Researcher: The target is dUTP diphosphatase from Bacteroidales.

Target sequence: MKIKLLSSGAKIPTKGSDEAAGYDLYVPKDTIIFPGRNVVPLEFAMSLDKGKHAHLRPRSGFSANGFEGHVLMAPNKFSPEPLRVDADVIQGTVDSDYRNGVGVIVYSREPRPFLITQGARIAQMVILQHSEEEIIEVEELDDTERGTGGFGSTGTH

Starting minibinder: MSRKERIMERVKEFAKVLAEKYGIDVELVELQLNDQFMFVGELVDSSPEEYADKVQEELDEEEEEQ

This is the structural model for those sequences.
């Protein structure tokens, strides 16, 4: 996997441990999340070998509460400490030949805008292999032991 | 007008409405929306008011249920 940083604030994805399946993704700059859908550019591009893709997903289940962010408390005043917010990442796919900047979609149910500071973790990325299949329309499918006798049946001779 | 220039004009329109609605400096909202809209590369279909109101309507419904 090759990474090109597109800005000085962008950060290379990192694993939390040697055995981790996912890479942490970071915001490249202070980013305001408004209620609803937000597209957050991460300001790096990548290449993957053919037959692989990146799956963009929420942070791990151990951070079950989703995001933390500095919530807007008054005009131009965000909370001094991060607060728990009802927001998360909408999963996405990055194809092996995609060369533009990588971005994530954050959906927020928090009624107030909140700030995610530069360098904070926003999502994770898992690299997966996939099969490529030609789609062939047929009028019928083949029989299988499972499919010809109803539930729990096997094909008989 | 180029597509990039149209996006930049939409950013200014949307930023003005969002900044007033939430009480955030319009220049900060412009920077944020510029990054988002340029990344997507598509013109947003809704008006700035529809965009901001849609979000508010969802929040109002949730508050009434609480």
């Amino acid at each position: 996997m090759k990474i090109k940083l597109l800005s000085s604030g962008a950060k290379i994805p990192t694993k939390g441990s040697d055995e981790a399946a996912g890479y942490d993704l970071y915001v490249p700059k202070d980013t305001i999340i408004f209620p609803g859908r937000n597209v957050v550019p991460l300001e790096f591009a990548m290449s993957l070998d053919k037959g692989k893709h990146a799956h963009l997903r929420p942070r791990s289940g151990f951070s079950a509460n989703g995001f933390e962010g500095h919530v807007l408390m008054a005009p131009n005043k965000f909370s001094p400490e991060p607060l728990r917010v009802d927001a998360d990442v909408i999963q996405g796919t990055v194809d092996s030949d995609y060369r533009n900047g990588v971005g994530v979609i954050v959906y927020s149910r928090e009624p107030r805008p909140f700030l995610i500071t530069q360098g904070a973790r926003i999502a994770q990325m898992v690299i997966l292999q996939h099969s490529e299949e030609e789609i062939i329309e047929v009028e019928e499918l083949d029989d299988t032991e499972r499919g010809t006798g109803g539930f729990g049946s096997t094909g008989t001779h | 007008m180029s597509r990039k220039e149209r996006i930049m004009e939409r950013v200014k329109e949307f930023a003005k409405v969002l900044a007033e609605k939430y009480g955030i400096d319009v220049e900060l909202v412009e920077l944020q929306l510029n990054d988002q809209f340029m990344f997507v590369g598509e013109l947003v279909d809704s008006s700035p008011e529809e965009y901001a109101d849609k979000v508010q309507e969802e929040l109002d419904e949730e508050e009434e249920e609480q």

Modeller: Every structure and binding outcome discussed here is a computational prediction, not a measurement.

Researcher: What does I24Y+L59F do to the binder?

Modeller: Computed binding goes down sharply, and no reliable pose emerges. The binder's loop residue Ile24 originally rests against target Ile32, Phe34, Leu72 and Pro113, while Leu59 only grazes the target. Tyrosine may fit that nonpolar patch poorly, though the edits aren't separated.

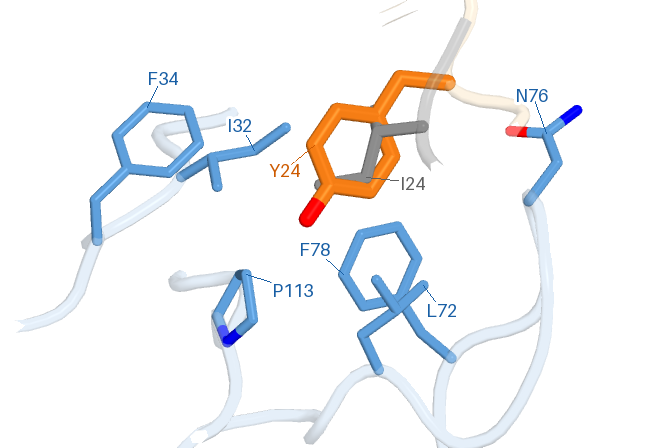
I24Y by target Ile32, Phe34, Leu72 and Pro113, with the old side chain gray, the new orange and target residues blue. Only one of the repeated predictions is pictured each time, with dashes for its possible hydrogen bonds; the text follows the consensus of the predictions, so the two can differ.

Researcher: And F39V+V40I+Y51K?

Modeller: This mutant is predicted to weaken binding greatly, leaving its placement uncertain. In the incumbent, the best design so far, Phe39 of the second helix covers target Val39, Pro41 and Gly101 through Gly103. Valine probably can't span that surface. Binder Val40 also meets target Val39, and Tyr51 is peripheral.

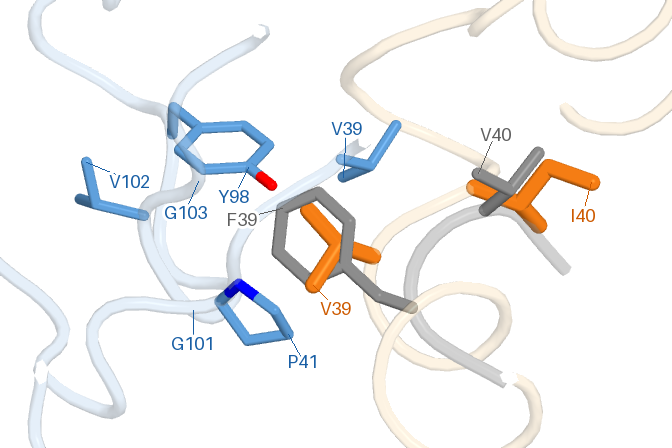
F39V and V40I near target Val39, Pro41 and Gly101 through Gly103.

Researcher: What about V40F+E58D?

Modeller: The pair is computed to be unfavorable. Binder Phe40 touches target Val39 just as valine does, Asp58 loses glutamate's faint contact with target Tyr107, and the binder shifts. The larger ring finds no new partner.

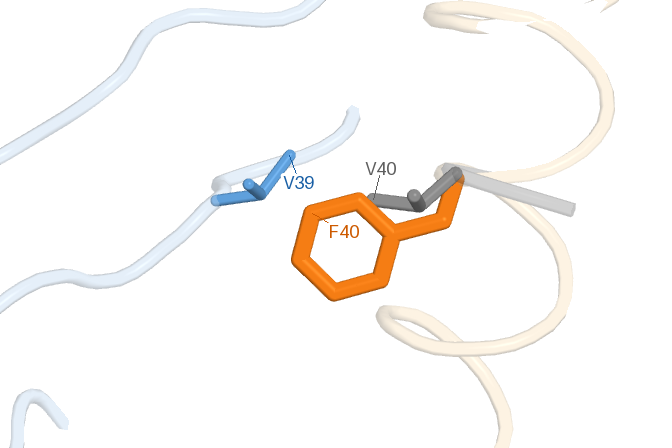
V40F beside target Val39.

Researcher: How does I24K+D35Q+E58L fare?

Modeller: It is predicted to diminish binding severely, with no dependable pose. Lysine puts a charge where binder Ile24 meets nonpolar residues, and glutamine removes binder Asp35's salt bridge to target Lys29. Either could be costly, whereas binder Glu58 has little contact to lose.

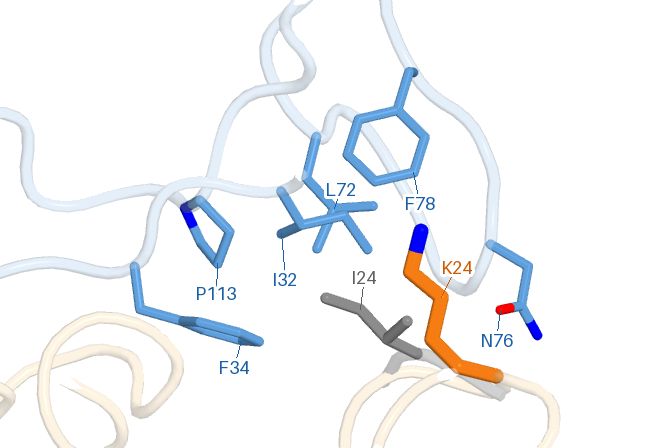
I24K near target Ile32, Phe34 and Leu72, with the mutant laid onto the incumbent's pose.

Researcher: Take G23L+Q32R+F39Q.

Modeller: Computed binding falls steeply, and the complex is unresolved. In the incumbent, Gly23 forms a backbone hydrogen bond with target Asn76, and Gln32 bonds to the backbone of target Ile32. Bulkier replacements may disturb both, while the binder also gives up its Phe39 ring.

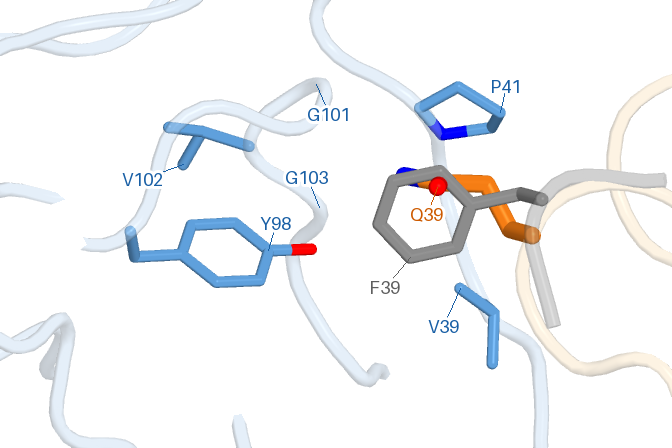
F39Q near target Val39, Pro41 and Val102.

Researcher: What happens with D25Q+D35Y+Q36K?

Modeller: Together they are computed to be highly unfavorable, without a trustworthy pose. Binder Asp25 normally makes a backbone hydrogen bond to target Asn76, and binder Gln36 leans on target Val39. Removing Asp35's charge while adding a lysine may sit badly with target Lys29.

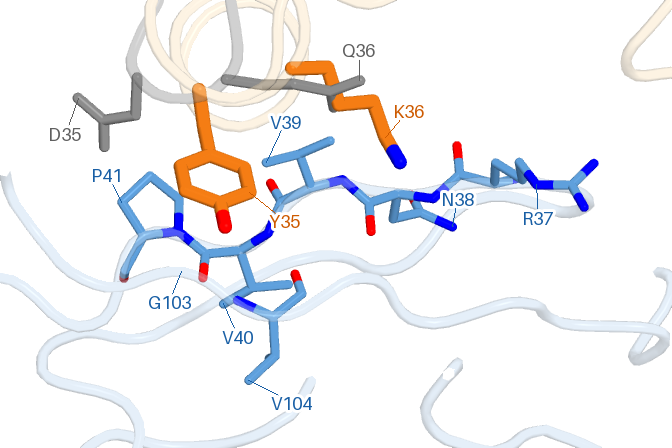
D35Y and Q36K near target Arg37, Val39 and Pro41, with the mutant laid onto the incumbent's pose.

Researcher: And D25Y+F39Q?

Modeller: This is predicted to weaken binding. Binder Tyr25 keeps the backbone bond and adds packing against target Asn76. In the shifted pose, binder Gln36 reaches target Pro41, but Gln39 retains only that proline from phenylalanine's broad footprint, a likely source of the loss.

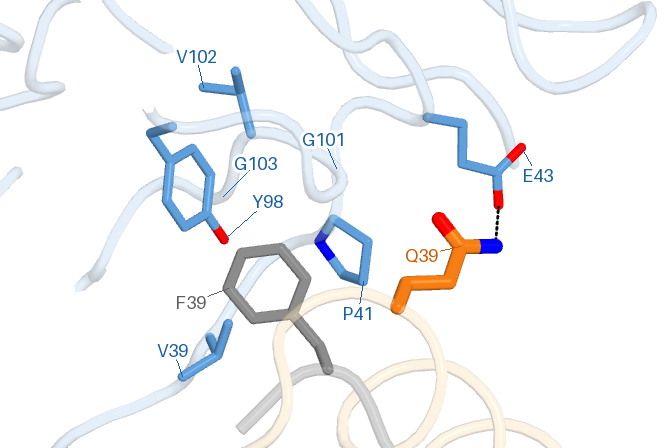
F39Q by target Val39, Pro41 and Gly101 through Gly103.

Researcher: What comes of Q32F+Q36D?

Modeller: Computed binding drops heavily, and no convincing pose is found. Binder Gln32 lies against target Thr31 and Ile32, and phenylalanine cannot reproduce its side-chain hydrogen bonding. Binder Asp36 also brings a charge to where glutamine meets target Val39. Either might be responsible.

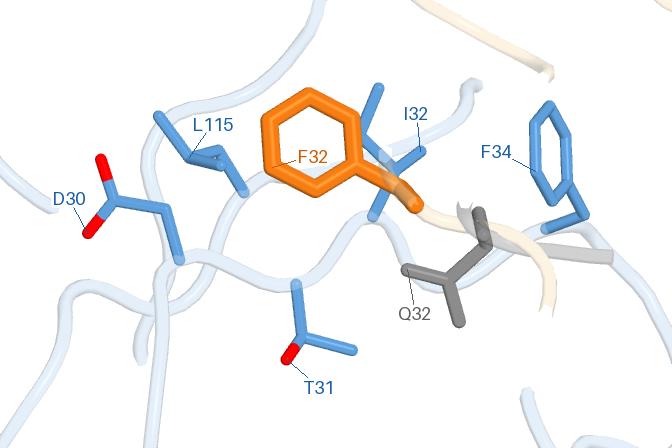
Q32F near target Thr31, Ile32 and Phe34.

Researcher: How about V29S+E58K?

Modeller: They are predicted to diminish binding greatly, leaving the pose in doubt. Binder Val29 packs against target Phe34, which small, polar serine would probably cover poorly. The charge reversal at binder position 58, near target Tyr107, could contribute too.

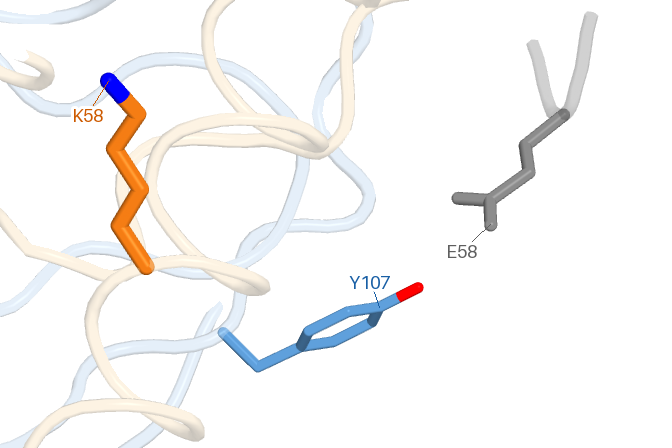
E58K near target Tyr107, with the mutant laid onto the incumbent's pose.

Researcher: What does Q36E+F39Y+Y51K give?

Modeller: Computed binding goes down. Binder Glu36 still meets target Val39, and Lys51 has no lasting contact. The pose shifts, with binder Tyr39 trading phenylalanine's packing for target Leu6 and Glu43, plus a backbone bond to Gly101. The added hydroxyl may suit the original site less well.

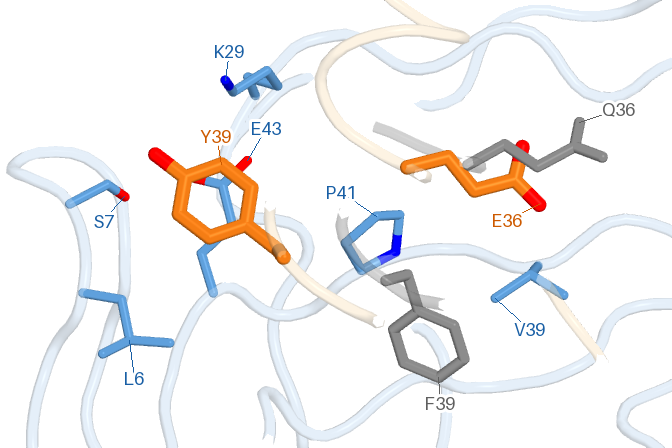
F39Y and Q36E near target Leu6, Val39 and Glu43, with the old binder laid onto the new pose.

Researcher: And Y22F+D25E?

Modeller: These are computed to be strongly unfavorable, and the binder cannot be placed reliably. Its Tyr22, in the first helix, lies on target Phe34, Pro35 and Pro113. Phenylalanine keeps the ring, and glutamate could keep Asp25's backbone bond, so the contacts don't explain this result.

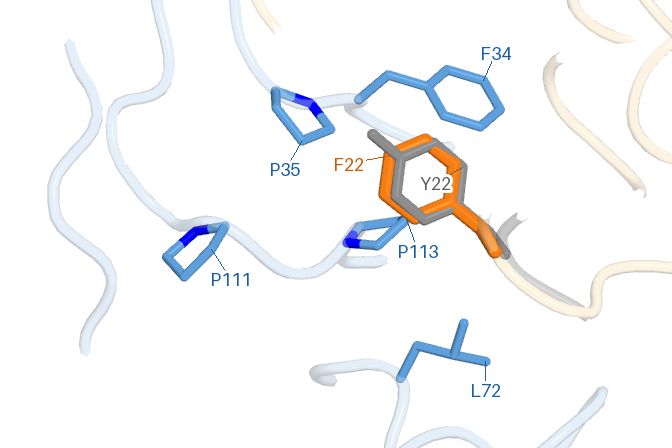
Y22F near target Phe34, Pro35 and Pro113.

Researcher: What about Y51P+L59Y?

Modeller: Computed binding is essentially unchanged, so the incumbent stays. Both third-helix positions go from marginal contact to nothing steady. Elsewhere, binder Glu42 and Leu43 gain contacts with target Asn100 and Tyr98, respectively, while Gln36 leaves target Val39.

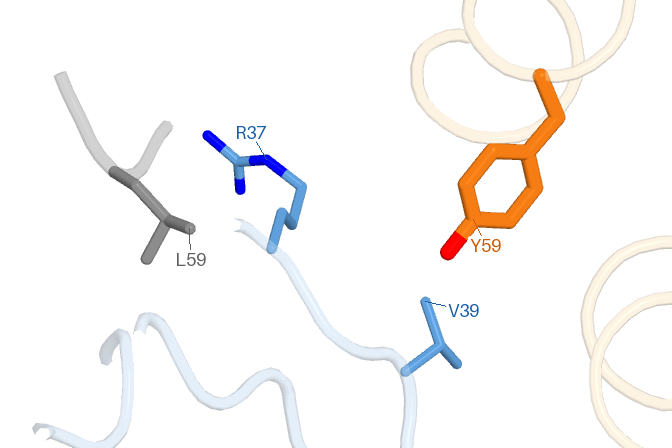
L59Y near target Arg37 and Val39, with the old binder laid onto the new pose.

Researcher: How does L28V+L43Q+Y51K do?

Modeller: It is predicted to boost binding greatly and becomes the incumbent. Binder Gln43 hydrogen-bonds to target Tyr98, where leucine has no stable partner. Val28, like leucine, only brushes target Ile32, and Lys51 stays clear. Binder Glu42 gains a backbone bond to target Asn100, and Glu61 a salt bridge to target Arg37. These polar links may help, but no edit can be credited alone.

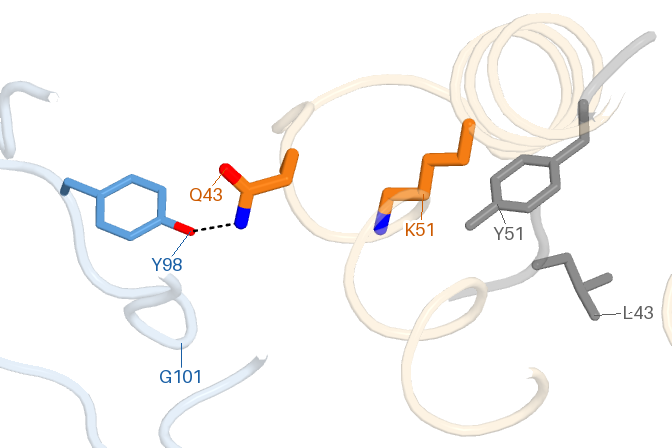
L43Q and Y51K with target Tyr98 and Gly101, the old binder laid onto the new pose.

Researcher: On that background, what does Y22I+F39Y do?

Modeller: Computed binding goes far down, with no credible pose. The binder loses the ring lying on target Phe34 and the neighboring prolines, and gains a hydroxyl at position 39. Both of these packing sites may be disturbed.

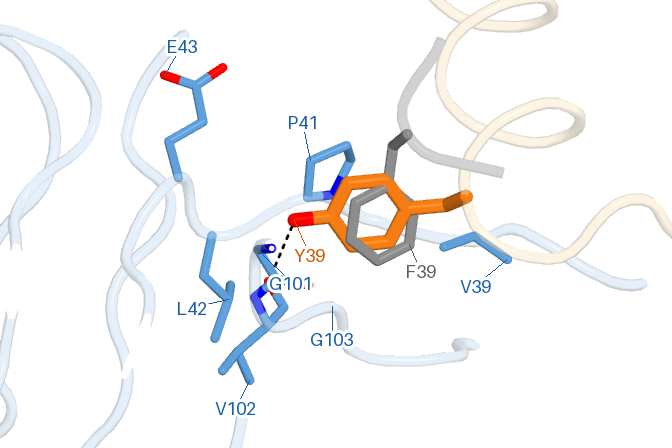
F39Y near target Val39, Pro41 and Gly103.

Researcher: And D35E+E62M?

Modeller: The pair is predicted to strengthen binding and is carried forward. Binder Glu35 preserves the salt bridge to target Lys29, still near the like-charged Glu43. Met62 skims target Phe34, Arg37 and Asn38, where the incumbent's glutamate has no steady contact. Binder Gln36 gains a bond to target Val39's backbone, Val40 packs on that valine, and Asp45 bonds to target Asn100, although Gln43 loses target Tyr98. The benefit may come from this wider adjustment.

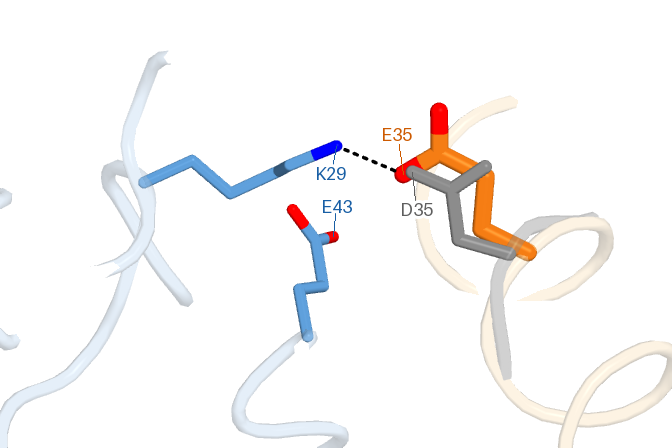
D35E beside target Lys29 and Glu43.

Researcher: What about F39Y+E42G?

Modeller: This mutant is computed to be unfavorable. Binder Tyr39 keeps most of the packing and bonds to target Gly103's backbone, but loses Gly101. Binder Gly42 retains the backbone bond to target Asn100, and Asp25 gains a bond to target Asn76. The contacts hardly explain the decline; glycine may loosen the helix.

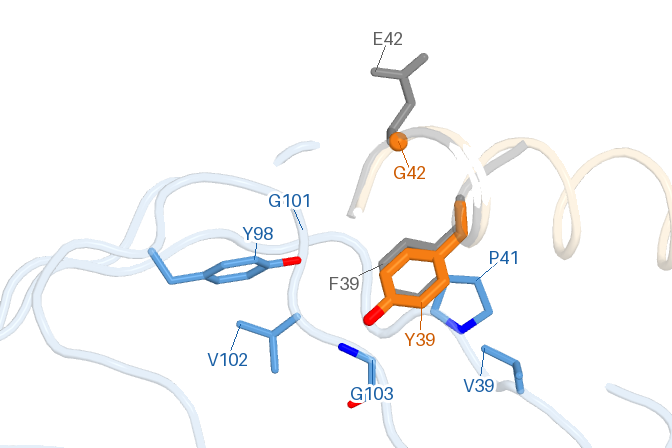
F39Y and E42G near target Val39, Pro41 and Gly101 through Gly103.

Researcher: Which design is best overall?

Modeller: The one carrying L28V+D35E+L43Q+Y51K+E62M, which is predicted to bind far better than the start, with a confidently modelled interface.

Final sequence: MSRKERIMERVKEFAKVLAEKYGIDVEVVELQLNEQFMFVGEQVDSSPEEKADKVQEELDEMEEEQ

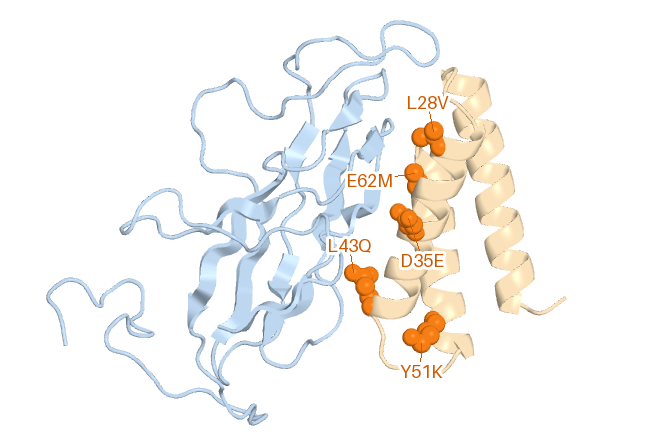
The final complex, with the target pale blue, the binder pale orange and side chains differing from the start as orange spheres.

Researcher: What does this target want from a binder?

Modeller: The predictions favor nonpolar packing at two sites. Binder Leu18, Tyr22, Ile24 and Val29 gather around target Phe34, while binder Phe39 covers target Val39, Pro41 and Gly101 through Gly103.

Around these, they favor polar links: the backbone of binder Gly23 and Asp25 to target Asn76, glutamines at binder positions 32 and 36 to the target's backbone, an acid at 35 to target Lys29, and binder Glu42 and Asp45 to target Asn100. In the final model, binder Glu58 also pairs with target Arg37, and Glu65 with target Tyr107.

They argue against replacing binder Phe39, even with tyrosine, altering Tyr22, putting polar groups at 24 or 29, or neutralizing 35. Because edits always come in combination, each preference is an inference. The computed gains come from changes around the edges that leave both packing sites intact.